# A nanobody against an actinomycete SRPBCC family protein

Target sequence: MMGVMTVTATGAATPELAWRRSYYLQRWTAWAPHLTGVDADTPTLAAGTRGRVEILRIATARFRILRVNPQARTWTWRVRVGPLNLLLDHGLDELPTGTRAWVRIRGPWLILALYRPLMWWALRRLVSATNLGTTLGTDKT

Starting nanobody: EVQLVESGGGVVQPGGSLRLSCVASRISFRSKFMAWYRQTPGNQRDWLATISRDYPNKYADSVKGRFTVSRDNAKNTVYLQMNSLRPEDTALYYCRDGFYGYWGQGTLVTVSS

Predicted starting complex, target first:
């Protein structure tokens, strides 16, 4: 059964900061804790970018960035994990006190329901004014 | 652990060519992308090219047509063939293991008459 789910979160980060967290793919693991690895054919968010993400260190999803609108701070990507296919539209809205992040996810409704709390947590971190981890794929000892 | 060692840098005249090498010791096979970057003093590292097992190579517009990335899987080595070099190509060149984000120490390329 296919469905559509929208998740939102607000926080004190500026839209510019939240956009930088989205735009540099290696920063994704800093705000999206369920993503434990990101590997892509370009370092920044661009239409046509392809890659893979590691989820909770146990699954790998392939992805393709479909659309990026930097002026509107929106972007769209498709994510495939085996037979599962998700289509995600992301956006950031400026607020007087910070930023509202939203994502509209299309896919199997059971998967969307399970993903909802993880996505909310990620969006909260995305718009948090708190300094998130700074290591973007550096050496680990 | 993954260790990346760049080599092949040097001094060349404008219009010249160099081939850089990046040897990965103790391979992590979880990464499917390797990339080349360069850095000039006072600036951030600029992405140049990416090579993978599953996807076509990609290049930044500033080097497309002049630079070619290739890979020798038997030697765990990625190459950057740089042709038609210009003075603005002078930089410290790095390779990167995309999935783990590991950087090499870099190899210096100077393009000067």
């Amino acid at each position: 059964m296919m469905g559509v789910m929208t998740v939102t979160a607000t926080g004190a980060a500026t839209p510019e900061l939240a956009w930088r967290r989205s735009y540099y793919l290696q920063r994704w693991t800093a705000w999206a804790p369920h993503l434990t690895g990101v590997d892509a054919d370009t370092p920044t968010l661009a239409a046509g970018t392809r890659g893979r993400v590691e989820i909770l260190r146990i699954a790998t999803a392939r992805f393709r960035i479909l659309r990026v609108n930097p002026q509107a701070r929106t972007w769209t990507w498709r994510v495939r994990v085996g037979p599962l296919n998700l289509l995600l539209d992301h956006g950031l809205d400026e607020l007087p006190t910070g930023t509202r992040a939203w994502v509209r996810i299309r896919g199997p409704w059971l998967i969307l329901a399970l993903y909802r709390p993880l996505m909310w947590w990620a969006l909260r971190r995305l718009v948090s004014a708190t300094n998130l981890g700074t290591t973007l794929g550096t050496d680990k000892t | 652990e993954v260790q990346l060692v760049e080599s092949g840098g040097g001094v060349v005249q404008p219009g010249g060519s160099l081939r850089l090498s990046c040897v990965a010791s103790r391979i992590s096979f979880r990464s499917k992308f390797m990339a080349w970057y360069r850095q000039t003093p006072g600036n951030q590292r600029d992405w140049l090219a990416t090579i993978s097992r599953d996807y076509p190579n990609k290049y930044a517009d500033s080097v497309k047509g002049r630079f070619t990335v290739s890979r020798d899987n038997a030697k765990n080595t990625v190459y950057l063939q740089m042709n038609s070099l210009r003075p603005e190509d002078t930089a410290l060149y790095y390779c990167r293991d995309g999935f783990y984000g590991y950087w090499g120490q870099g190899t210096l390329v100077t393009v000067s008459s």

The site on this SRPBCC family protein comprised two strand segments, around Asp39 and Arg52, and the adjoining loop from Asp41 to Pro43. The nanobody's Phe33 lay against target Asp39, Ala40, Asp41 and Gly51, while its framework Trp47 covered Thr42 and Pro43.

All structures were predicted, and every binding verdict was computed from them rather than measured. Numbering runs sequentially along each chain, without an antibody scheme. Mutations were always in the nanobody, and each design was compared with the parent sequence, the best found up to that point.

## The Asp41 loop and the edge of CDR3

The first design was F29S+K32P+K58R. Phe29 had no stable contact. Lys32 touched target Arg52, made a backbone hydrogen bond to Asp39 and sat near the like charge of Arg62. Lys58 formed a salt bridge with target Asp41 and a hydrogen bond to the Gly48 backbone. The mutations left the nanobody a stronger predicted binder, and all three were carried forward.

Ser29 remained out of contact, Pro32 kept only the Arg52 contact, and Arg58 held the salt bridge while reaching Thr42. The binder's Phe99 spread onto target Val38, Val53 and Thr60, although backbone hydrogen bonds to Asp39 were lost. Less repulsion and broader packing may have helped, but no single mutation could be credited.

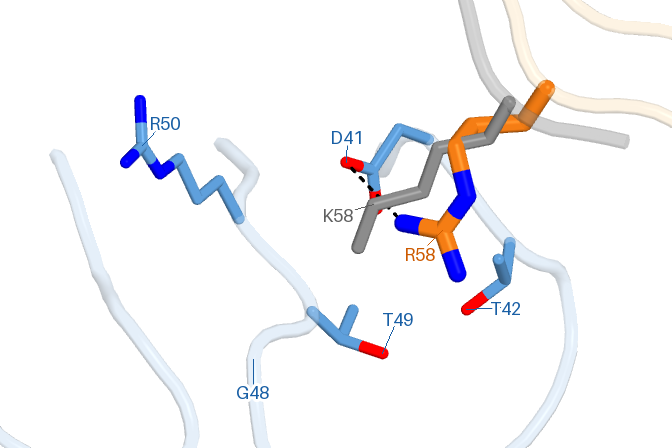
K58R is shown near target Asp41, Thr42 and Gly48, with the old side chain gray, the new one orange and target residues blue. Only one of the repeated predictions is pictured each time, with dashes for its possible hydrogen bonds; the text follows the consensus of the predictions, so the two can differ.

Y102F removed the hydroxyl from a tyrosine with no lasting target contact. In this binder, it reduced predicted binding and was dropped. Phe102 made no stable contact either, but the binder's Tyr100 lost a hydrogen bond to target Glu54, and Phe99 left Thr60. The hydroxyl may have helped position CDR3 indirectly.

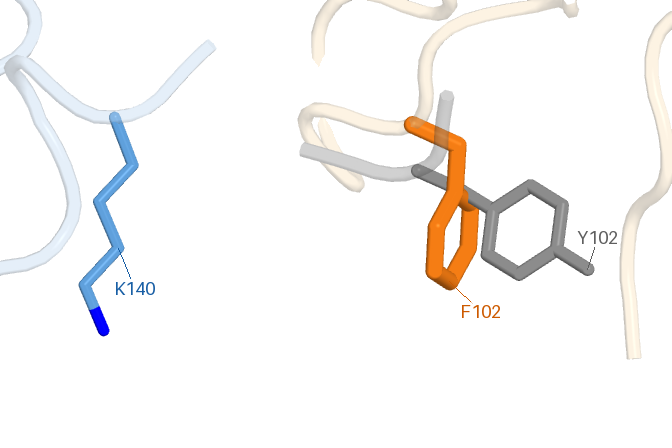
Y102F is shown with target Lys140.

R96E reversed the charge of a residue resting against target Gln26. Predicted binding strength seemed far lower than for the parent sequence, and the complex could not be modelled reliably. Glutamate may have been repelled by acidic target residues such as Asp139, or arginine may have supported the shape of CDR3.

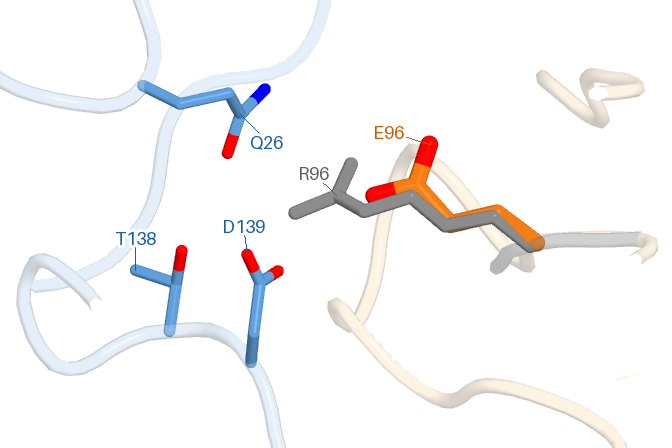
R96E is overlaid on the parent pose near target Gln26, Thr138 and Asp139.

## CDR3 and the Asp39 strand

T50R+F99G+Y100W changed three contact residues. Thr50 touched target Asp41 and hydrogen-bonded to its backbone, Phe99 spanned Gly37 to Asp39, Arg52 to Glu54 and Thr60, and Tyr100 bonded to Glu54. The combination left a far weaker predicted binder, with no dependable placement on the target. Crowding at position 50, a lost side chain at 99 and a lost hydroxyl at 100 were all plausible causes.

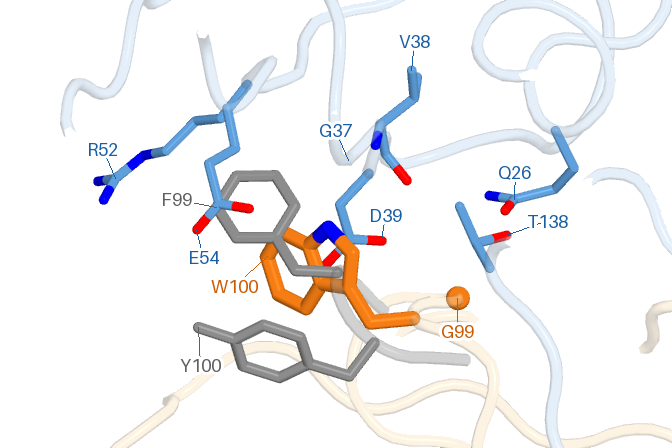
F99G+Y100W is overlaid on the parent pose near target Asp39, Arg52 and Glu54.

Y55Q+F99L+Y100W replaced the same two CDR3 rings along with Tyr55, which leaned on target Arg50. These mutations sharply reduced predicted binding. No trustworthy complex emerged, so the contacts could not show which was responsible.

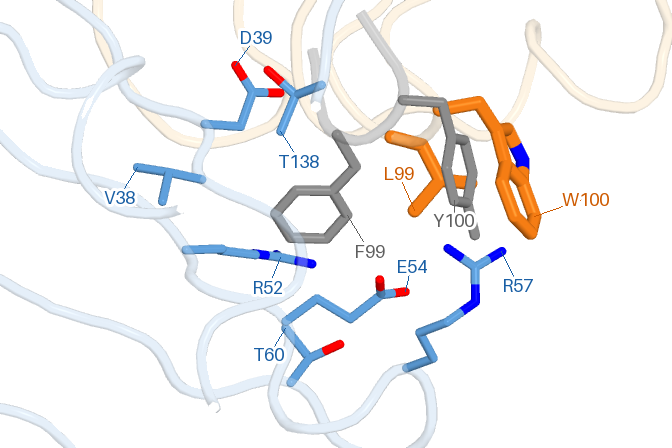
F99L+Y100W is overlaid on the parent pose near target Val38, Asp39 and Glu54.

S31R replaced a serine hydrogen-bonded to target Asp39. Modelled binding strength seemed lower than for the parent sequence. Arg31 found no steady partner, the binder's Arg30 lost its salt bridge with target Glu54, and Phe99 slipped off Thr60. Despite its complementary charge, arginine was probably too long to take over the serine's bond.

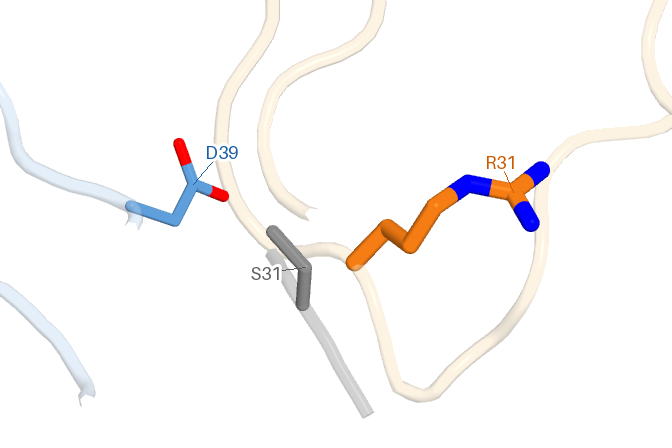
S31R is shown beside target Asp39.

R96H+F99D+G101L altered the contact of Arg96 with target Gln26, the broad footprint of Phe99, and a glycine with no stable partner. It left the nanobody a much weaker predicted binder whose position was uncertain. A carboxylate near target Asp39 and Glu54 was a likely liability, though losing Arg96 or a flexible glycine could also have mattered.

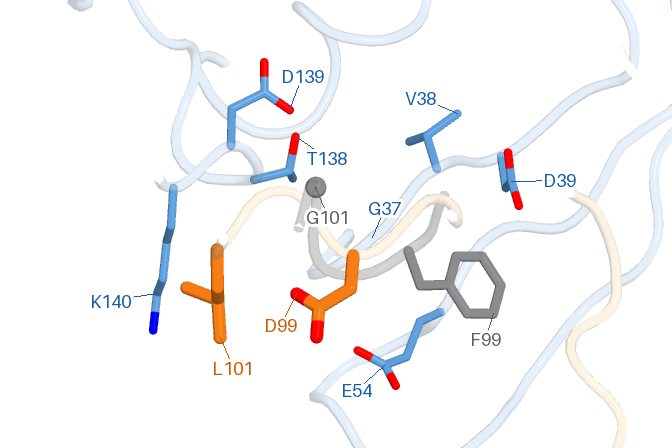
F99D+G101L is overlaid on the parent pose near target Asp39, Glu54 and Asp139.

## The Asp39 and Arg52 pair

In P32E+G98T+Y100R, the original proline touched target Arg52, the glycine grazed Val38 and Asp39, and the tyrosine bonded to Glu54. The mutations did not appreciably alter predicted binding, and the parent sequence was retained.

In a shifted pose, Glu32 formed a salt bridge with target Arg52, while Thr98 and the Phe99 backbone bonded to Asp39. Arg100 found no stable partner, however, and the binder's Arg30 and Ser31 lost their links to Glu54 and Asp39. Gains and losses apparently cancelled.

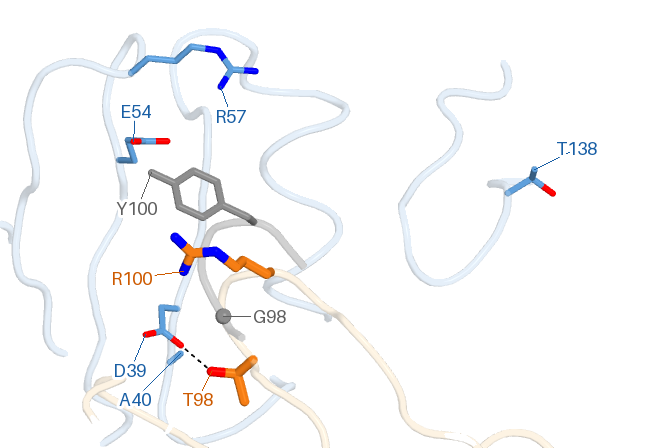
G98T+Y100R is shown near target Asp39, Glu54 and Arg57.

F33Y added a hydroxyl to the ring lying over target Asp39, Ala40, Asp41 and Gly51. Predicted binding strength seemed far below that of the parent sequence. Tyr33 touched the same residues, but the pose moved. The binder's Asp54 lost a salt bridge with target Arg52, and Phe99 left Thr60 while gaining a backbone bond to Asp39. The close-fitting surface perhaps could not accommodate a hydroxyl, although the contacts did not explain so large a drop.

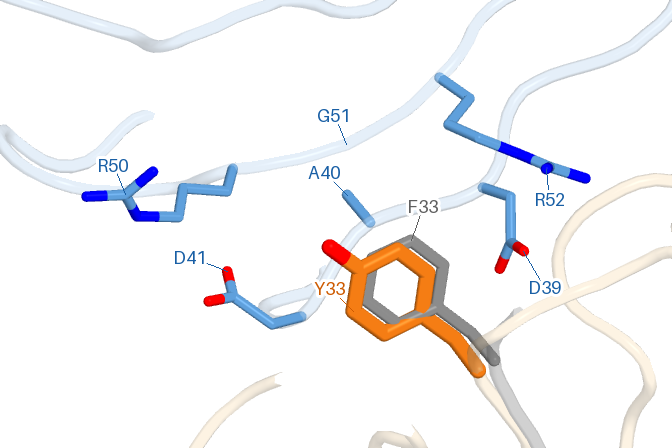
F33Y is shown against target Asp39, Ala40, Asp41 and Gly51.

## Asp41 and the neighboring surface

T50S+R58G+R96I changed two partners of target Asp41, the hydrogen-bonding Thr50 and the salt-bridging Arg58, together with Arg96 at Gln26. It left a far weaker predicted binder that could not be placed with confidence. Removing the salt bridge may have contributed, but this design also lacked Arg96.

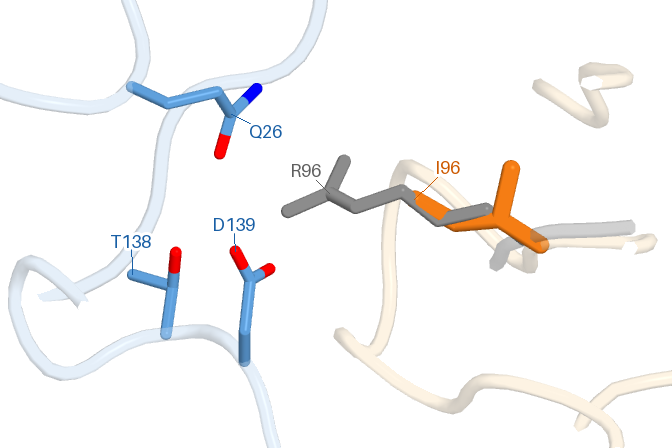
R96I is overlaid on the parent pose near target Gln26, Thr138 and Asp139.

R58H+R96G+G98F replaced the same two arginines and the glycine that skimmed target Val38 and Asp39. In this binder, the mutations greatly reduced predicted binding, and no reliable pose was found. Histidine, short and mostly neutral, was probably a poor partner for Asp41, and phenylalanine may have crowded the strand. The effects could not be separated.

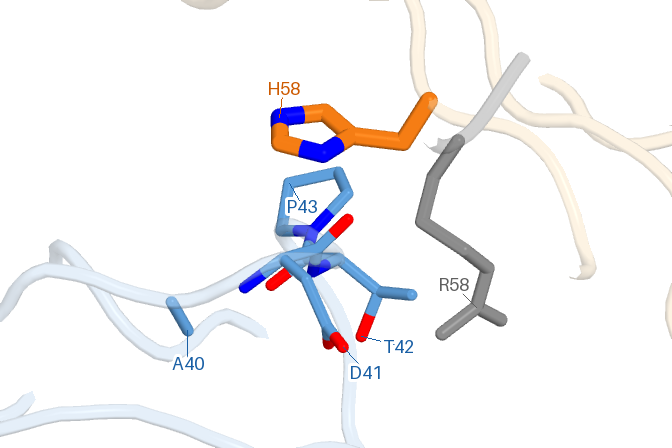
R58H is shown near target Asp41, Thr42 and Pro43.

F99L, now alone, replaced the ring that stretched across both target strand segments. Predicted binding strength seemed higher than for the parent sequence, and this design became the new parent.

The pose shifted, with Leu99 nestling against target Asp39 and Pro43 and making backbone hydrogen bonds to Gln26 and Asp39. The binder's Arg30 and Tyr100 released target Glu54, and its Asp54 released Arg52. The smaller hydrophobic side chain may have let CDR3 settle more closely. The earlier loss with Y55Q+F99L+Y100W therefore probably arose from the accompanying mutations or their combination with leucine.

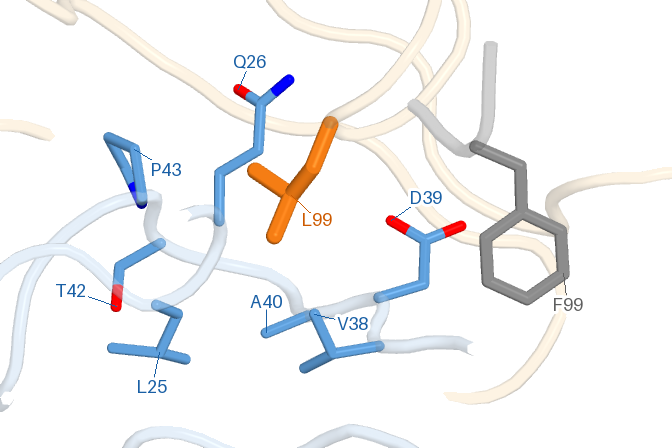
F99L is shown near target Gln26, Asp39 and Pro43, with the earlier binder overlaid on the new pose.

## The Arg50 strand and its surroundings

Y55F+R58K+Y100R changed Tyr55 at target Arg50, Arg58 at Asp41, Thr42 and the Gly48 backbone, and Tyr100, which now rested on Gln26 and Val38. It left the nanobody a far weaker predicted binder.

Phe55 kept its contact and Lys58 kept the salt bridge, but the Gly48 bond disappeared. In the altered pose, Arg100 paired with target Glu54 yet approached Arg57, and the binder's Arg53 neared target Arg52. Repulsion may have outweighed the new salt bridge.

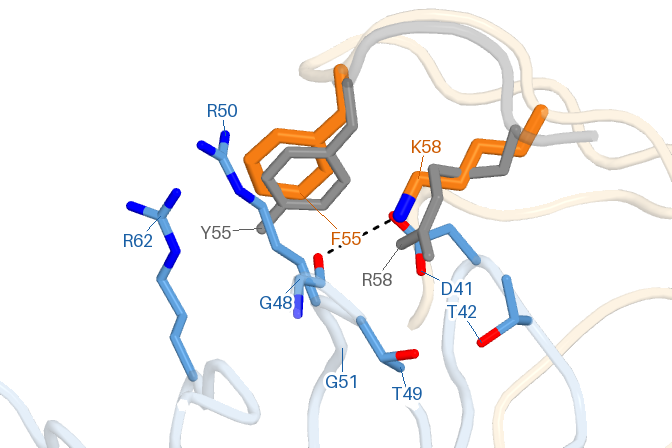
Y55F+R58K is shown near target Asp41, Gly48 and Arg50.

S31D+F33V+Y100P replaced the serine bonded to target Asp39, the ring covering Asp39 to Asp41 and Gly51, and the tyrosine against Gln26 and Val38. The combination strongly reduced predicted binding and gave no credible complex. Repulsion from Asp39, lost aromatic packing and a kinked CDR3 were each possible explanations.

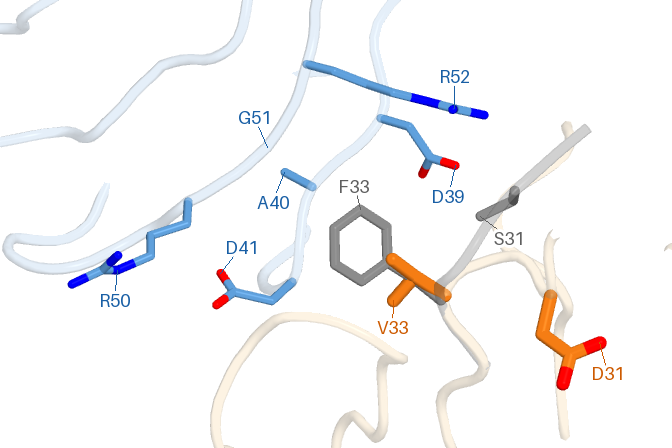
S31D+F33V is overlaid on the parent pose near target Asp39, Asp41 and Gly51.

In Y55G+G98T+G101N, the original tyrosine lay against target Arg50, Gly98 brushed Asp39, and Gly101 had no steady contact. Predicted binding strength seemed higher than for the parent sequence, and all three mutations were kept.

Thr98 hydrogen-bonded to target Asp39, while Gly55 and Asn101 only grazed Arg50 and Asp139, respectively. As the pose shifted, the binder's framework Tyr37 reached target Thr141, and its Arg30 and Ser31 lost hydrogen bonds to Arg52 and Asp39. Thr98 may have taken over from Ser31, but its contribution was never isolated.

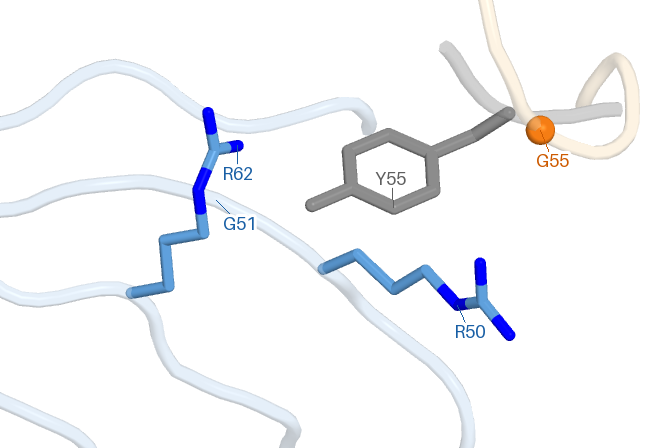
Y55G is shown near target Arg50, Gly51 and Arg62.

## The interface as a whole

The best design was F29S+K32P+Y55G+K58R+G98T+F99L+G101N. Its interface was modelled with confidence, and its predicted binding was far stronger than that of the starting nanobody.

Final nanobody: EVQLVESGGGVVQPGGSLRLSCVASRISSRSPFMAWYRQTPGNQRDWLATISRDGPNRYADSVKGRFTVSRDNAKNTVYLQMNSLRPEDTALYYCRDTLYNYWGQGTLVTVSS

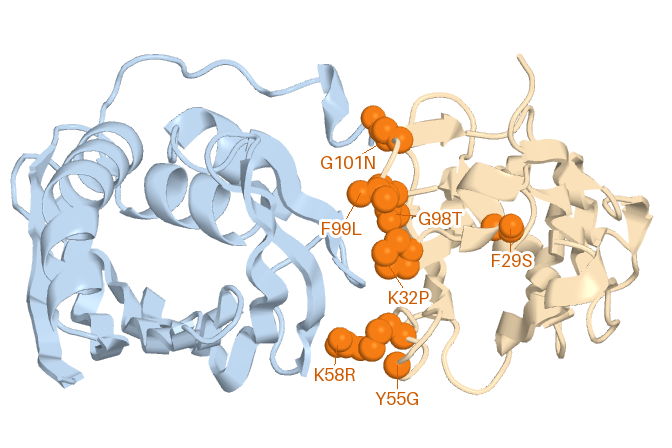
The final complex is shown with the target pale blue, the binder pale orange and side chains that differ from the start as orange spheres.

The predictions favored a binder centered on target Asp39 to Pro43. Asp39 was met by a small hydroxyl side chain, Thr98, and by the backbone and compact hydrophobic side chain of Leu99. Asp41 was held by the hydrogen bond of Thr50 and the positive charge of Arg58, which also reached the Gly48 backbone. Phe33 supplied a nonpolar ring over the strands, Trp47 covered target Thr42 and Pro43, and Pro32 and Tyr37 touched target Arg52 and Thr141. A ring at binder position 55 was dispensable in the final combination.

The predictions argued against a hydroxyl on the binder's Phe33, arginine at position 31 and removal of the Tyr102 hydroxyl. They also favored keeping Arg96: although it made no steady contact in the final model, every design that replaced it fared far worse. More tentatively, they disfavored placing like charges near the target's aspartates and arginines.